The target is an SMI1 / KNR4 family protein from Acetomicrobium, possibly a single domain of it, and the binder is a nanobody.

Target sequence: MKWINFSSPITKDDVLFVEKETGLMLPEDYVVCVLQHNGGTPIPSGLPDIETEIDHLHSLNKEDEDFVLIYYRLFEKESNGLLFPFGSDGCGNYFCFLYKNKKDKNPTVVFYDHEVQRITFLALTFSDLLNSLVDE

Starting nanobody: QVQLQESGGGLVQPGGSLRLSCAASGDLSNLNLMGWYRQSPGKQRELVATILGAAGGLHVYSVKGRFTISRENAKNAWYLQMNSLKPEDTGVYYCHAAFEDGTESWGQGTQVTVSS

A model of the two together, with the target as the first chain:
């Protein structure tokens, strides 16, 4: 898997800041990824089963326009702070972690479709989502 | 401790419908999610539907949308309406609740069998 179009680099301090502000524990496979590829676009990027793609991951750098907390706050009240939008398809839809509680270390991956206002399950883990990506 | 009890399972023909009910007792303060999981023979337990948030705002479903989750205004019960049932829906259905402190409660399960 290859990554392009990175945002500003981040450190573990940026991850800790996001964890502190949300009260969530970000999954290790996602953290490893964003420490190398903050705000990146995966290649391949396609998810044909839902006819979309991962356009980019949101940035963990608080100075970036696509800072993750901007998207987290869109759903914070409705989700009791348990929905963490980590990526976008570029059309107003989000790839999110869904937590059972603030201590959950193993959130699942869900997709928010803004046109039909529906949330559907995609994968058990971030790594499983990435392994499902294909060309086209 | 919160206790959950399912009802409404049974034997049904393909294309039929069932409505599962979950009755909850105990302290439901600080409830994060409430919903339904199922376990089919030879498979791991999987999410079917859940309501996220105290206001009942967000509903999350598995990929196929033949099922509808709902809850009672008193917030002591929630329901799974299952329509257009298929043999692959056969399994044990578990009521589930998760709380802010990280505790989870599970019902004992109710058998749903879809057989032609």
């Amino acid at each position: 898997m290859k990554w392009i179009n990175f945002s500003s680099p981040i450190t573990k301090d940026d991850v800790l800041f996001v964890e502190k502000e949300t009260g969530l524990m970000l999954p290790e496979d996602y953290v490893v990824c964003v420490l190398q590829h903050n705000g990146g676009t995966p290649i391949p990027s396609g998810l044909p089963d839902i006819e979309t793609e991962i356009d980019h991951l949101h940035s963990l750098n608080k100075e970036d326009e696509d800072f993750v907390l901007i998207y987290y706050r869109l759903f914070e009240k409705e989700s009791n702070g348990l929905l963490f939008p980590f990526g976008s398809d570029g059309c107003g839809n989000y790839f999110c972690f869904l937590y059972k509680n603030k201590k959950d270390k193993n959130p699942t991956v869900v997709f928010y479709d803004h046109e039909v206002q529906r949330i559907t399950f995609l994968a058990l883990t971030f790594s499983d989502l990435l392994n499902s990506l294909v060309d086209e | 401790q919160v206790q959950l009890q399912e009802s409404g399972g049974g034997l049904v023909q393909p294309g039929g419908s069932l409505r599962l009910s979950c009755a909850a007792s105990g302290d439901l303060s600080n409830l994060n999610l409430m919903g339904w999981y199922r376990q089919s023979p030879g498979k791991q337990r999987e999410l079917v539907a859940t309501i996220l948030g105290a206001a009942g705002g967000l509903h999350v479903y598995s990929v196929k949308g033949r099922f509808t989750i709902s809850r009672e205004n008193a917030k002591n019960a929630w329901y799974l309406q299952m329509n257009s049932l298929k043999p692959e829906d056969t399994g044990v259905y578990y009521c589930h609740a998760a709380f802010e402190d990280g505790t989870e409660s599970w019902g004992q399960g109710t058998q749903v069998t879809v057989s032609s």

The target's site spans helix residues E78 and S79, strand residues including L83, L98, I119 and F121, and loop residues including N80, L82, K100 and N101. Numbering is sequential along each chain and follows no antibody scheme. All structures and binding outcomes here are computed, and none is measured.

Each mutant is made from, and compared with, the baseline: the best design so far.

## H59→F and A98→G

By your best estimate, do H59→F in CDR2 and A98→G in CDR3 strengthen, weaken or preserve binding?

Result: They weaken it, by this prediction. H59 only brushes the target's I119, whereas F59 makes a backbone hydrogen bond to it. However, G98 gives up alanine's light touch on the target's K100, and the binder's N32 loses its hydrogen bond to the K100 backbone. Neither mutation can be blamed individually.

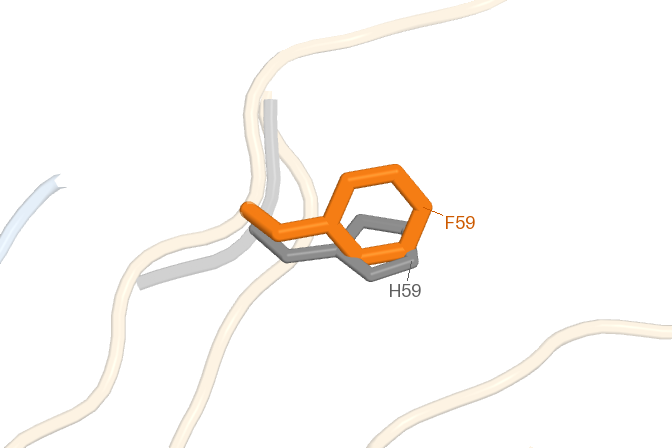
H59→F, with no target residue near enough to draw; close-ups show old side chains in gray, new ones in orange and target residues in blue. Dashes in these pictures mark polar contacts in a single prediction; the text goes by what most predictions agree on, which may be fewer bonds.

## F99→R

Give me a call on F99→R in CDR3: keep, cut or indifferent?

Result: Indifferent; predicted binding is about flat, so the baseline stays. Both side chains merely graze the target's K100 and N101, which may be why trading a ring for a charge matters little.

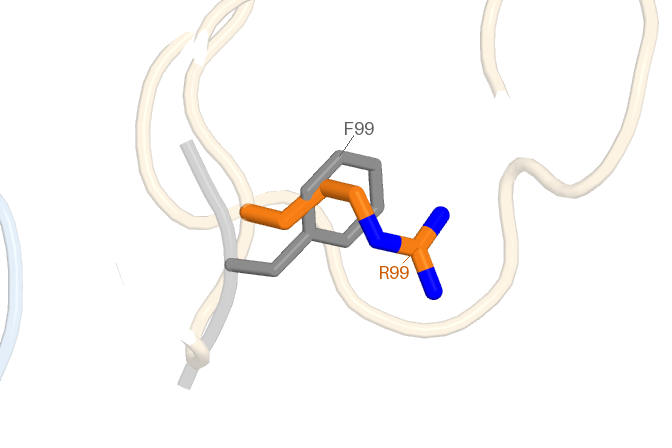
F99→R, with no target residue near enough to draw.

## G102→L

Could you tell me whether G102→L in CDR3 improves affinity?

Result: No, predicted affinity drops. Glycine hardly reaches the target's N101, while leucine rests against N101 and K103. The added contact does not explain the loss.

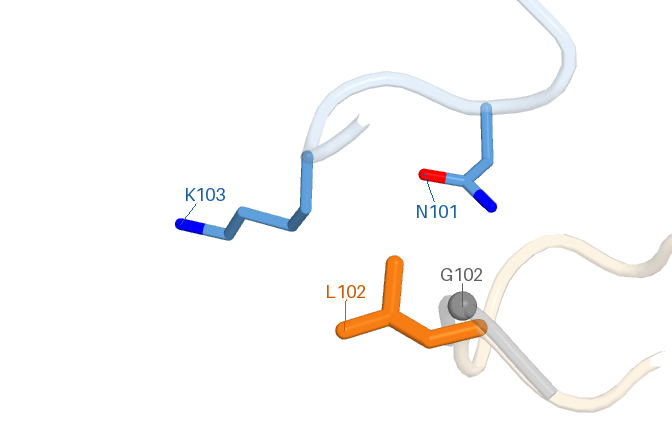
G102→L beside the target's N101 and K103.

## L58→S

Does L58→S in CDR2 strengthen, weaken or preserve binding?

Result: It weakens predicted binding greatly. Leucine lies against the target's E78, S79 and I119, but the serine mutant has no reliable modelled placement. A small polar side chain probably cannot replace that nonpolar packing.

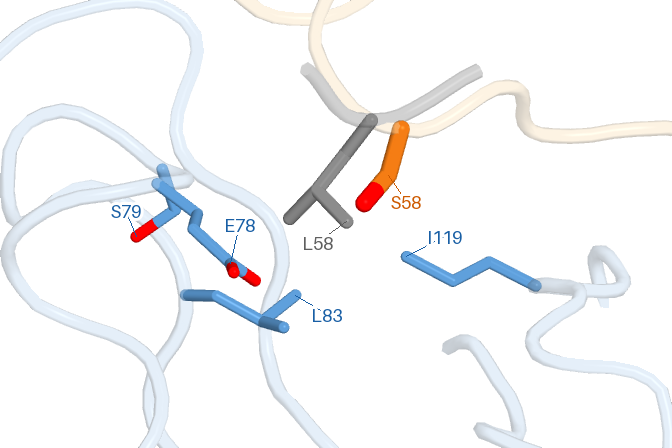
L58→S with the target's E78, S79, L83 and I119.

## G53→I and G102→D

What is your call on G53→I in CDR2 with G102→D in CDR3?

Result: Indifferent; predicted binding hardly moves, and neither is kept. G53 skims the target's E78, S79 and N80, and isoleucine skims only N80. D102 turns a faint contact with N101 into a hydrogen bond. The binder's L47, A54 and A98 also settle against the target's F121, S79 and K100, respectively, without net benefit.

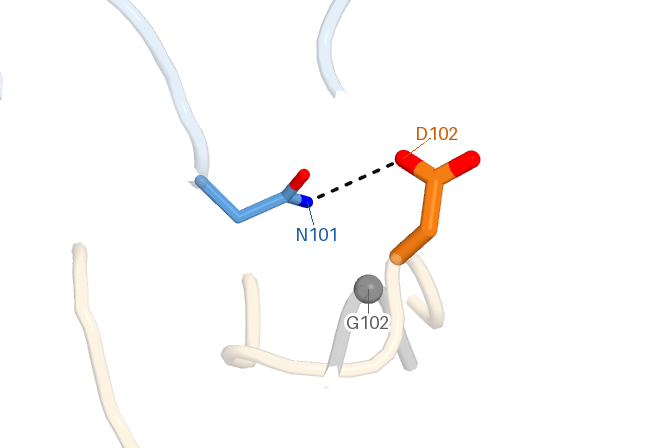
G102→D beside the target's N101.

## L52→G

Does L52→G in CDR2 improve affinity?

Result: No, predicted affinity falls sharply. Leucine nestles against the target's S79 and L98, and with glycine the complex cannot be modelled with confidence. Removing the side chain likely leaves a hydrophobic patch uncovered.

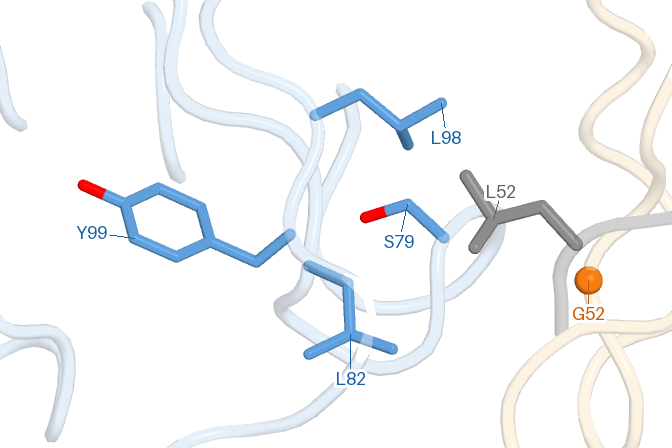
L52→G with the target's S79, L82, L98 and Y99.

## G53→F

Would you expect G53→F in CDR2 to strengthen, weaken or preserve binding?

Result: It weakens binding, by this prediction. Glycine's light contacts with the target's E78, S79 and N80 vanish, and the ring finds no lasting partner, although the binder's L47 meets the target's F121. Space here may accommodate isoleucine but not a larger ring.

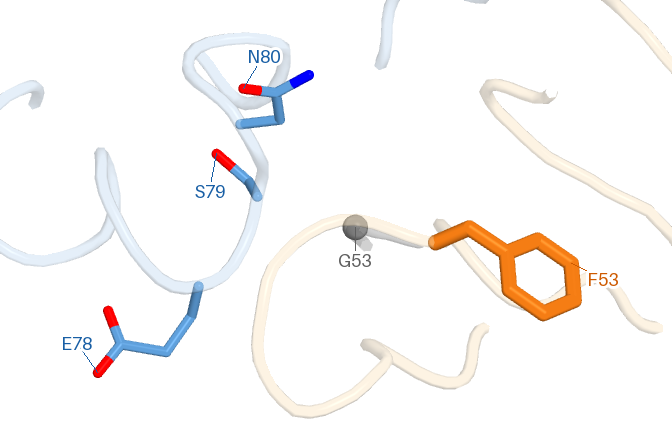
G53→F near the target's E78, S79 and N80.

## L31→V and E100→A

Keep, cut or indifferent: L31→V in CDR1 with E100→A in CDR3?

Result: Keep; predicted binding improves, and this mutant becomes the baseline. L31 has no consistent contact, while valine brushes the target's N80. The binder's position 100 grazes the target's N101 before and after. L47 meets the target's F121, but it also does so in mutants that bring no gain. These contacts neither explain the improvement nor show which mutation is responsible.

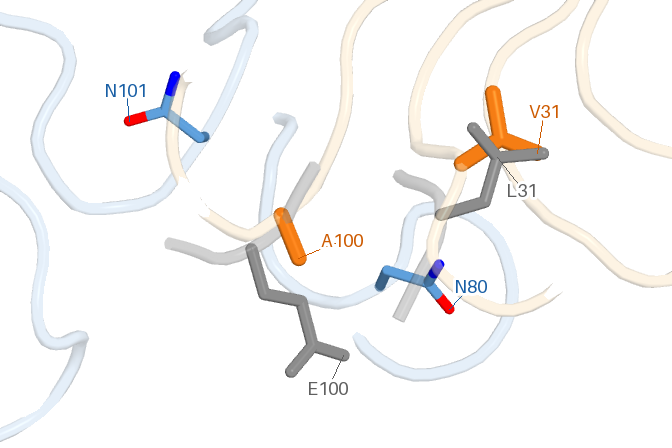
E100→A and L31→V with the target's N80 and N101.

## G57→Q

Can you tell me whether G57→Q in CDR2 improves affinity?

Result: Yes, predicted affinity improves, and Q57 joins V31 and A100 in the baseline. Glycine makes no sustained contact, whereas glutamine lightly touches the target's E78. The binder's A54 also gains a backbone hydrogen bond to N80, so the benefit may come from a better-seated loop.

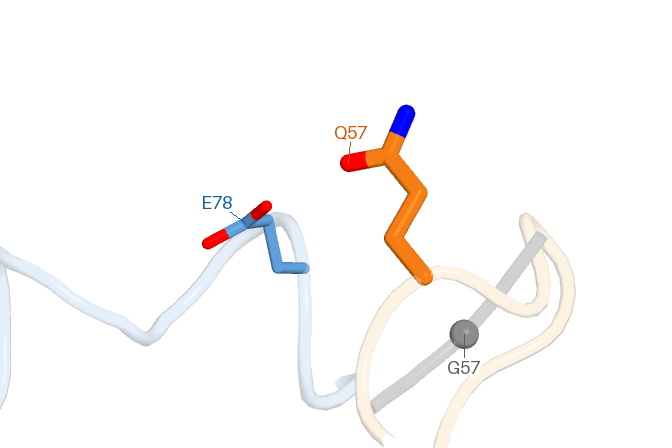
G57→Q beside the target's E78.

## L58→N

What is your estimate for L58→N in CDR2: stronger, weaker or preserved binding?

Result: Far weaker, by this prediction. Leucine covers the target's E78, S79 and I119, and the asparagine mutant cannot be placed with any certainty. Asparagine is close to leucine in size but polar like serine, which suggests that this position needs hydrophobic character.

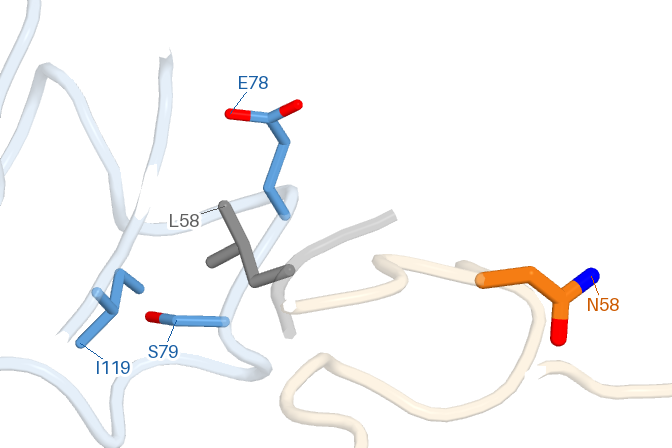
L58→N laid onto the baseline's pose, with the target's E78, S79 and I119.

## G53→R

Give me a call on G53→R in CDR2: keep, cut or indifferent?

Result: Cut; predicted binding worsens severely. Of glycine's light contacts with the target's E78, S79 and N80, arginine retains only N80. The binder's A54 leans on S79 but loses its hydrogen bond to N80, and L52 comes away from the target's L83 and L98. The long, charged side chain seems to dislodge its neighbors.

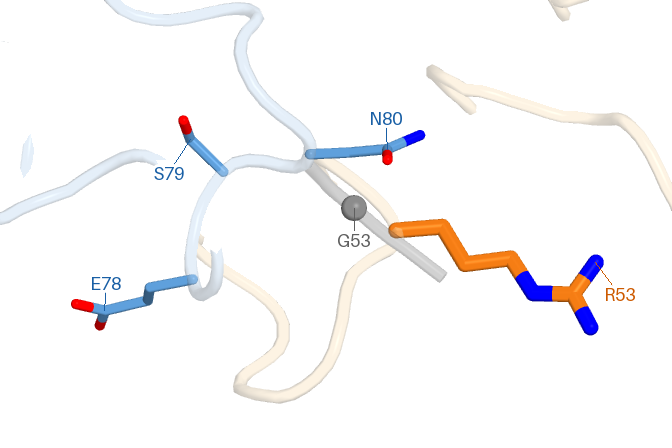
G53→R near the target's E78, S79 and N80.

## L33→V

Is affinity improved by L33→V in CDR1?

Result: No, predicted affinity drops steeply. Leucine presses against the target's K100, while the shorter valine only skims Y99 and K100. The binder's L52 also loses the target's L82 and L83, and the A54 bond to N80 disappears. Leucine's reach probably helps brace CDR2 as well as cover lysine's hydrocarbon stem.

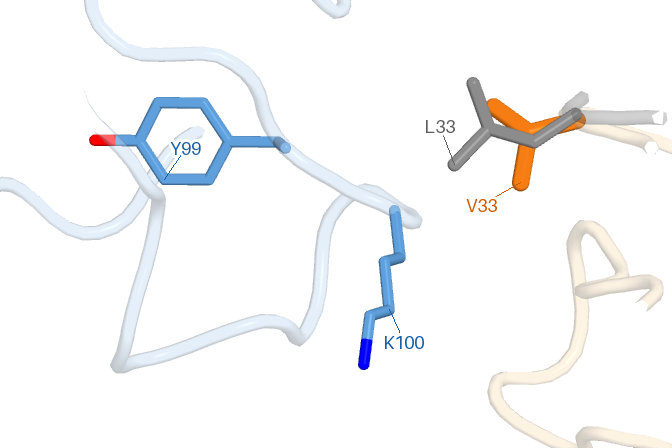
L33→V with the target's Y99 and K100.

## N32→H and E104→Y

Do N32→H in CDR1 and E104→Y in CDR3 strengthen, weaken or preserve binding?

Result: They weaken it greatly, by this prediction. In the baseline, N32 rests on the target's L82 and hydrogen-bonds to N80 and the K100 backbone, while E104 lies along K100 and forms a salt bridge with it. The mutant yields no dependable pose. Either ring could disrupt this polar network, and their effects cannot be separated.

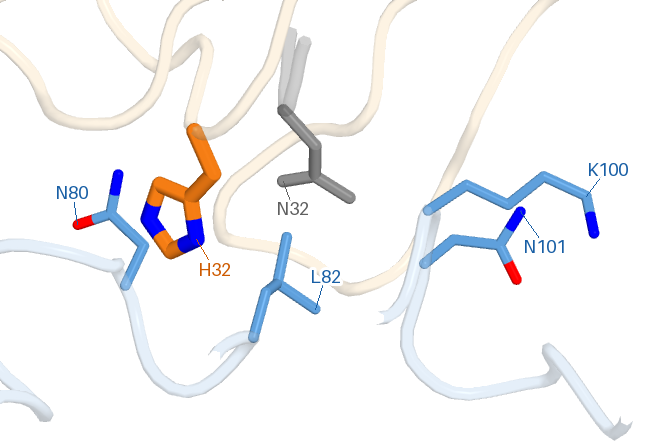
N32→H with the target's N80, L82, K100 and N101.

## E104→D

How would you call E104→D in CDR3?

Result: Indifferent; predicted binding is essentially flat, and the baseline keeps glutamate. The shorter aspartate gives up packing against the target's K100 but retains the salt bridge, suggesting that charge matters more than length.

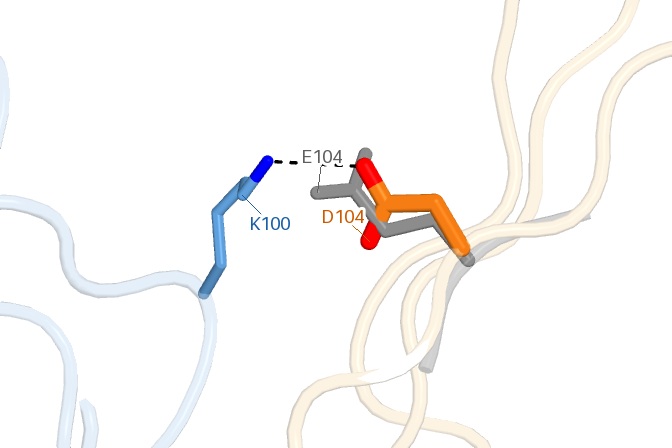
E104→D beside the target's K100.

## E104→I

Could you say whether E104→I in CDR3 improves affinity?

Result: No, predicted affinity plunges. Glutamate's packing and salt bridge with the target's K100 give way to a faint touch, and the binder's N32 and A54 both lose hydrogen bonds to N80. Since aspartate is tolerated, the missing negative charge is the likely cause.

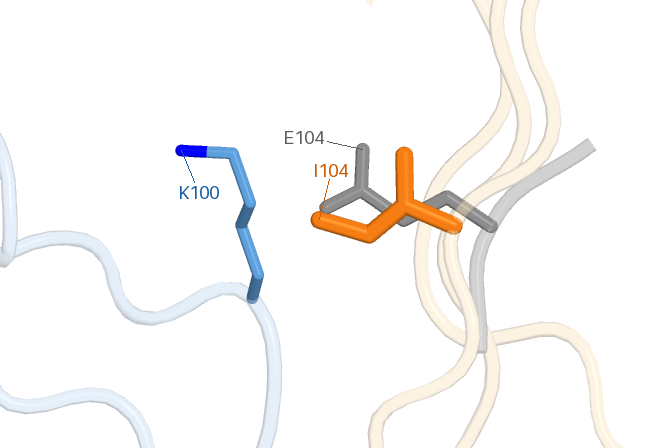
E104→I beside the target's K100.

## L52→I and G102→R

By your estimate, do L52→I in CDR2 and G102→R in CDR3 strengthen, weaken or preserve binding?

Result: They roughly preserve predicted binding, and the baseline stays. Isoleucine retains leucine's contacts with the target's S79 and L98, but not L82 and L83. Arginine lies against N101 and K103, where glycine only brushes N101. The binder's V60 shifts from L98 to F121, and A54 loses its bond to N80. A similar hydrophobic residue seems acceptable at 52, though the mutations may offset each other.

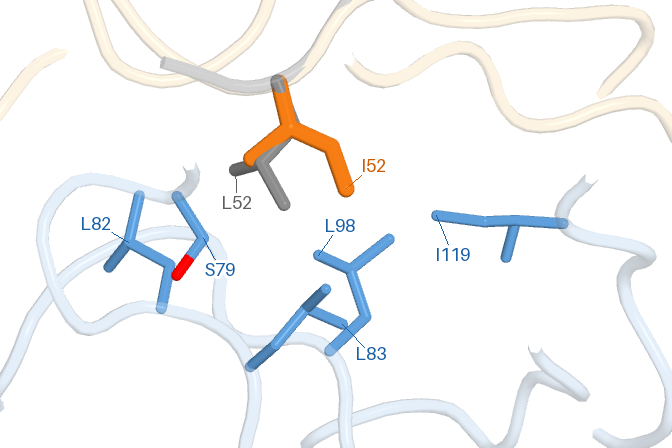
L52→I with the target's S79, L82, L83, L98 and I119.

## L33→I and L52→D

Keep, cut or indifferent: L33→I in CDR1 with L52→D in CDR2?

Result: Cut; predicted binding is far worse. The baseline's L33 covers the target's K100, and L52 covers S79, L82, L83 and L98, but the mutant has no trustworthy placement. Burying aspartate among leucines is probably costly, and isoleucine, branched like valine, may also fit poorly at 33. Neither effect is isolated.

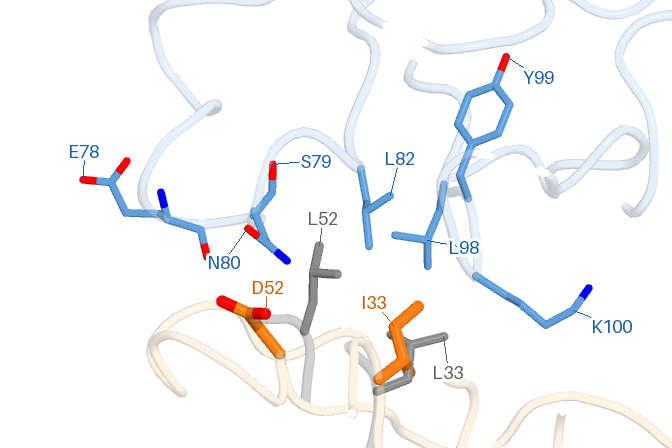
L52→D and L33→I with the target's E78, S79, N80, L82, L98, Y99 and K100.

## What the target wants

The best design carries L31→V, G57→Q and E100→A. It is predicted to bind far better than the starting nanobody, and its interface is modelled with confidence.

Final nanobody: QVQLQESGGGLVQPGGSLRLSCAASGDLSNVNLMGWYRQSPGKQRELVATILGAAGQLHVYSVKGRFTISRENAKNAWYLQMNSLKPEDTGVYYCHAAFADGTESWGQGTQVTVSS

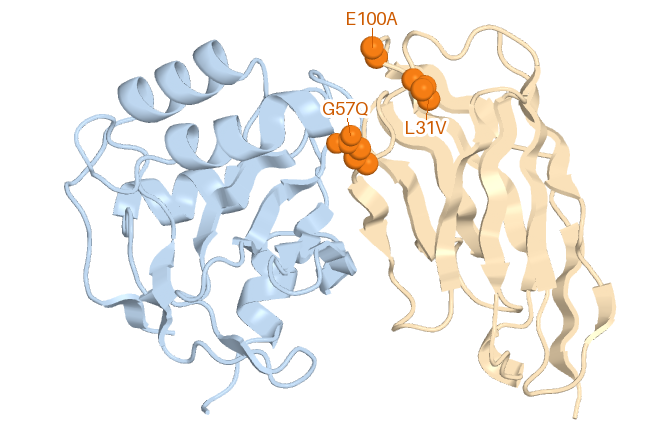
The final complex, with the target in pale blue, the binder in pale orange and side chains that differ from the start as orange spheres.

The predictions favor leucine-sized hydrophobic side chains at binder positions 52 and 58, covering the target's E78, S79, L82, L83, L98 and I119. Around the target's K100, they favor leucine at 33 and an acid at 104. The binder's N32 and the A54 backbone hydrogen-bond to N80, though neither is tested alone. The framework extends the interface, also untested: V60 meets the target's L98 and I119, Y61 pairs its backbone with I119 and F121, S62 rests on F121, and K64 bonds to the D49 backbone.

The predicted gains come at the edges, from glutamine at binder position 57 and from V31 together with A100. The predictions argue against glycine at 52 and probably aspartate too, polar residues at 58, valine at 33, large side chains at 53, leucine at 102 and losing the charge at 104.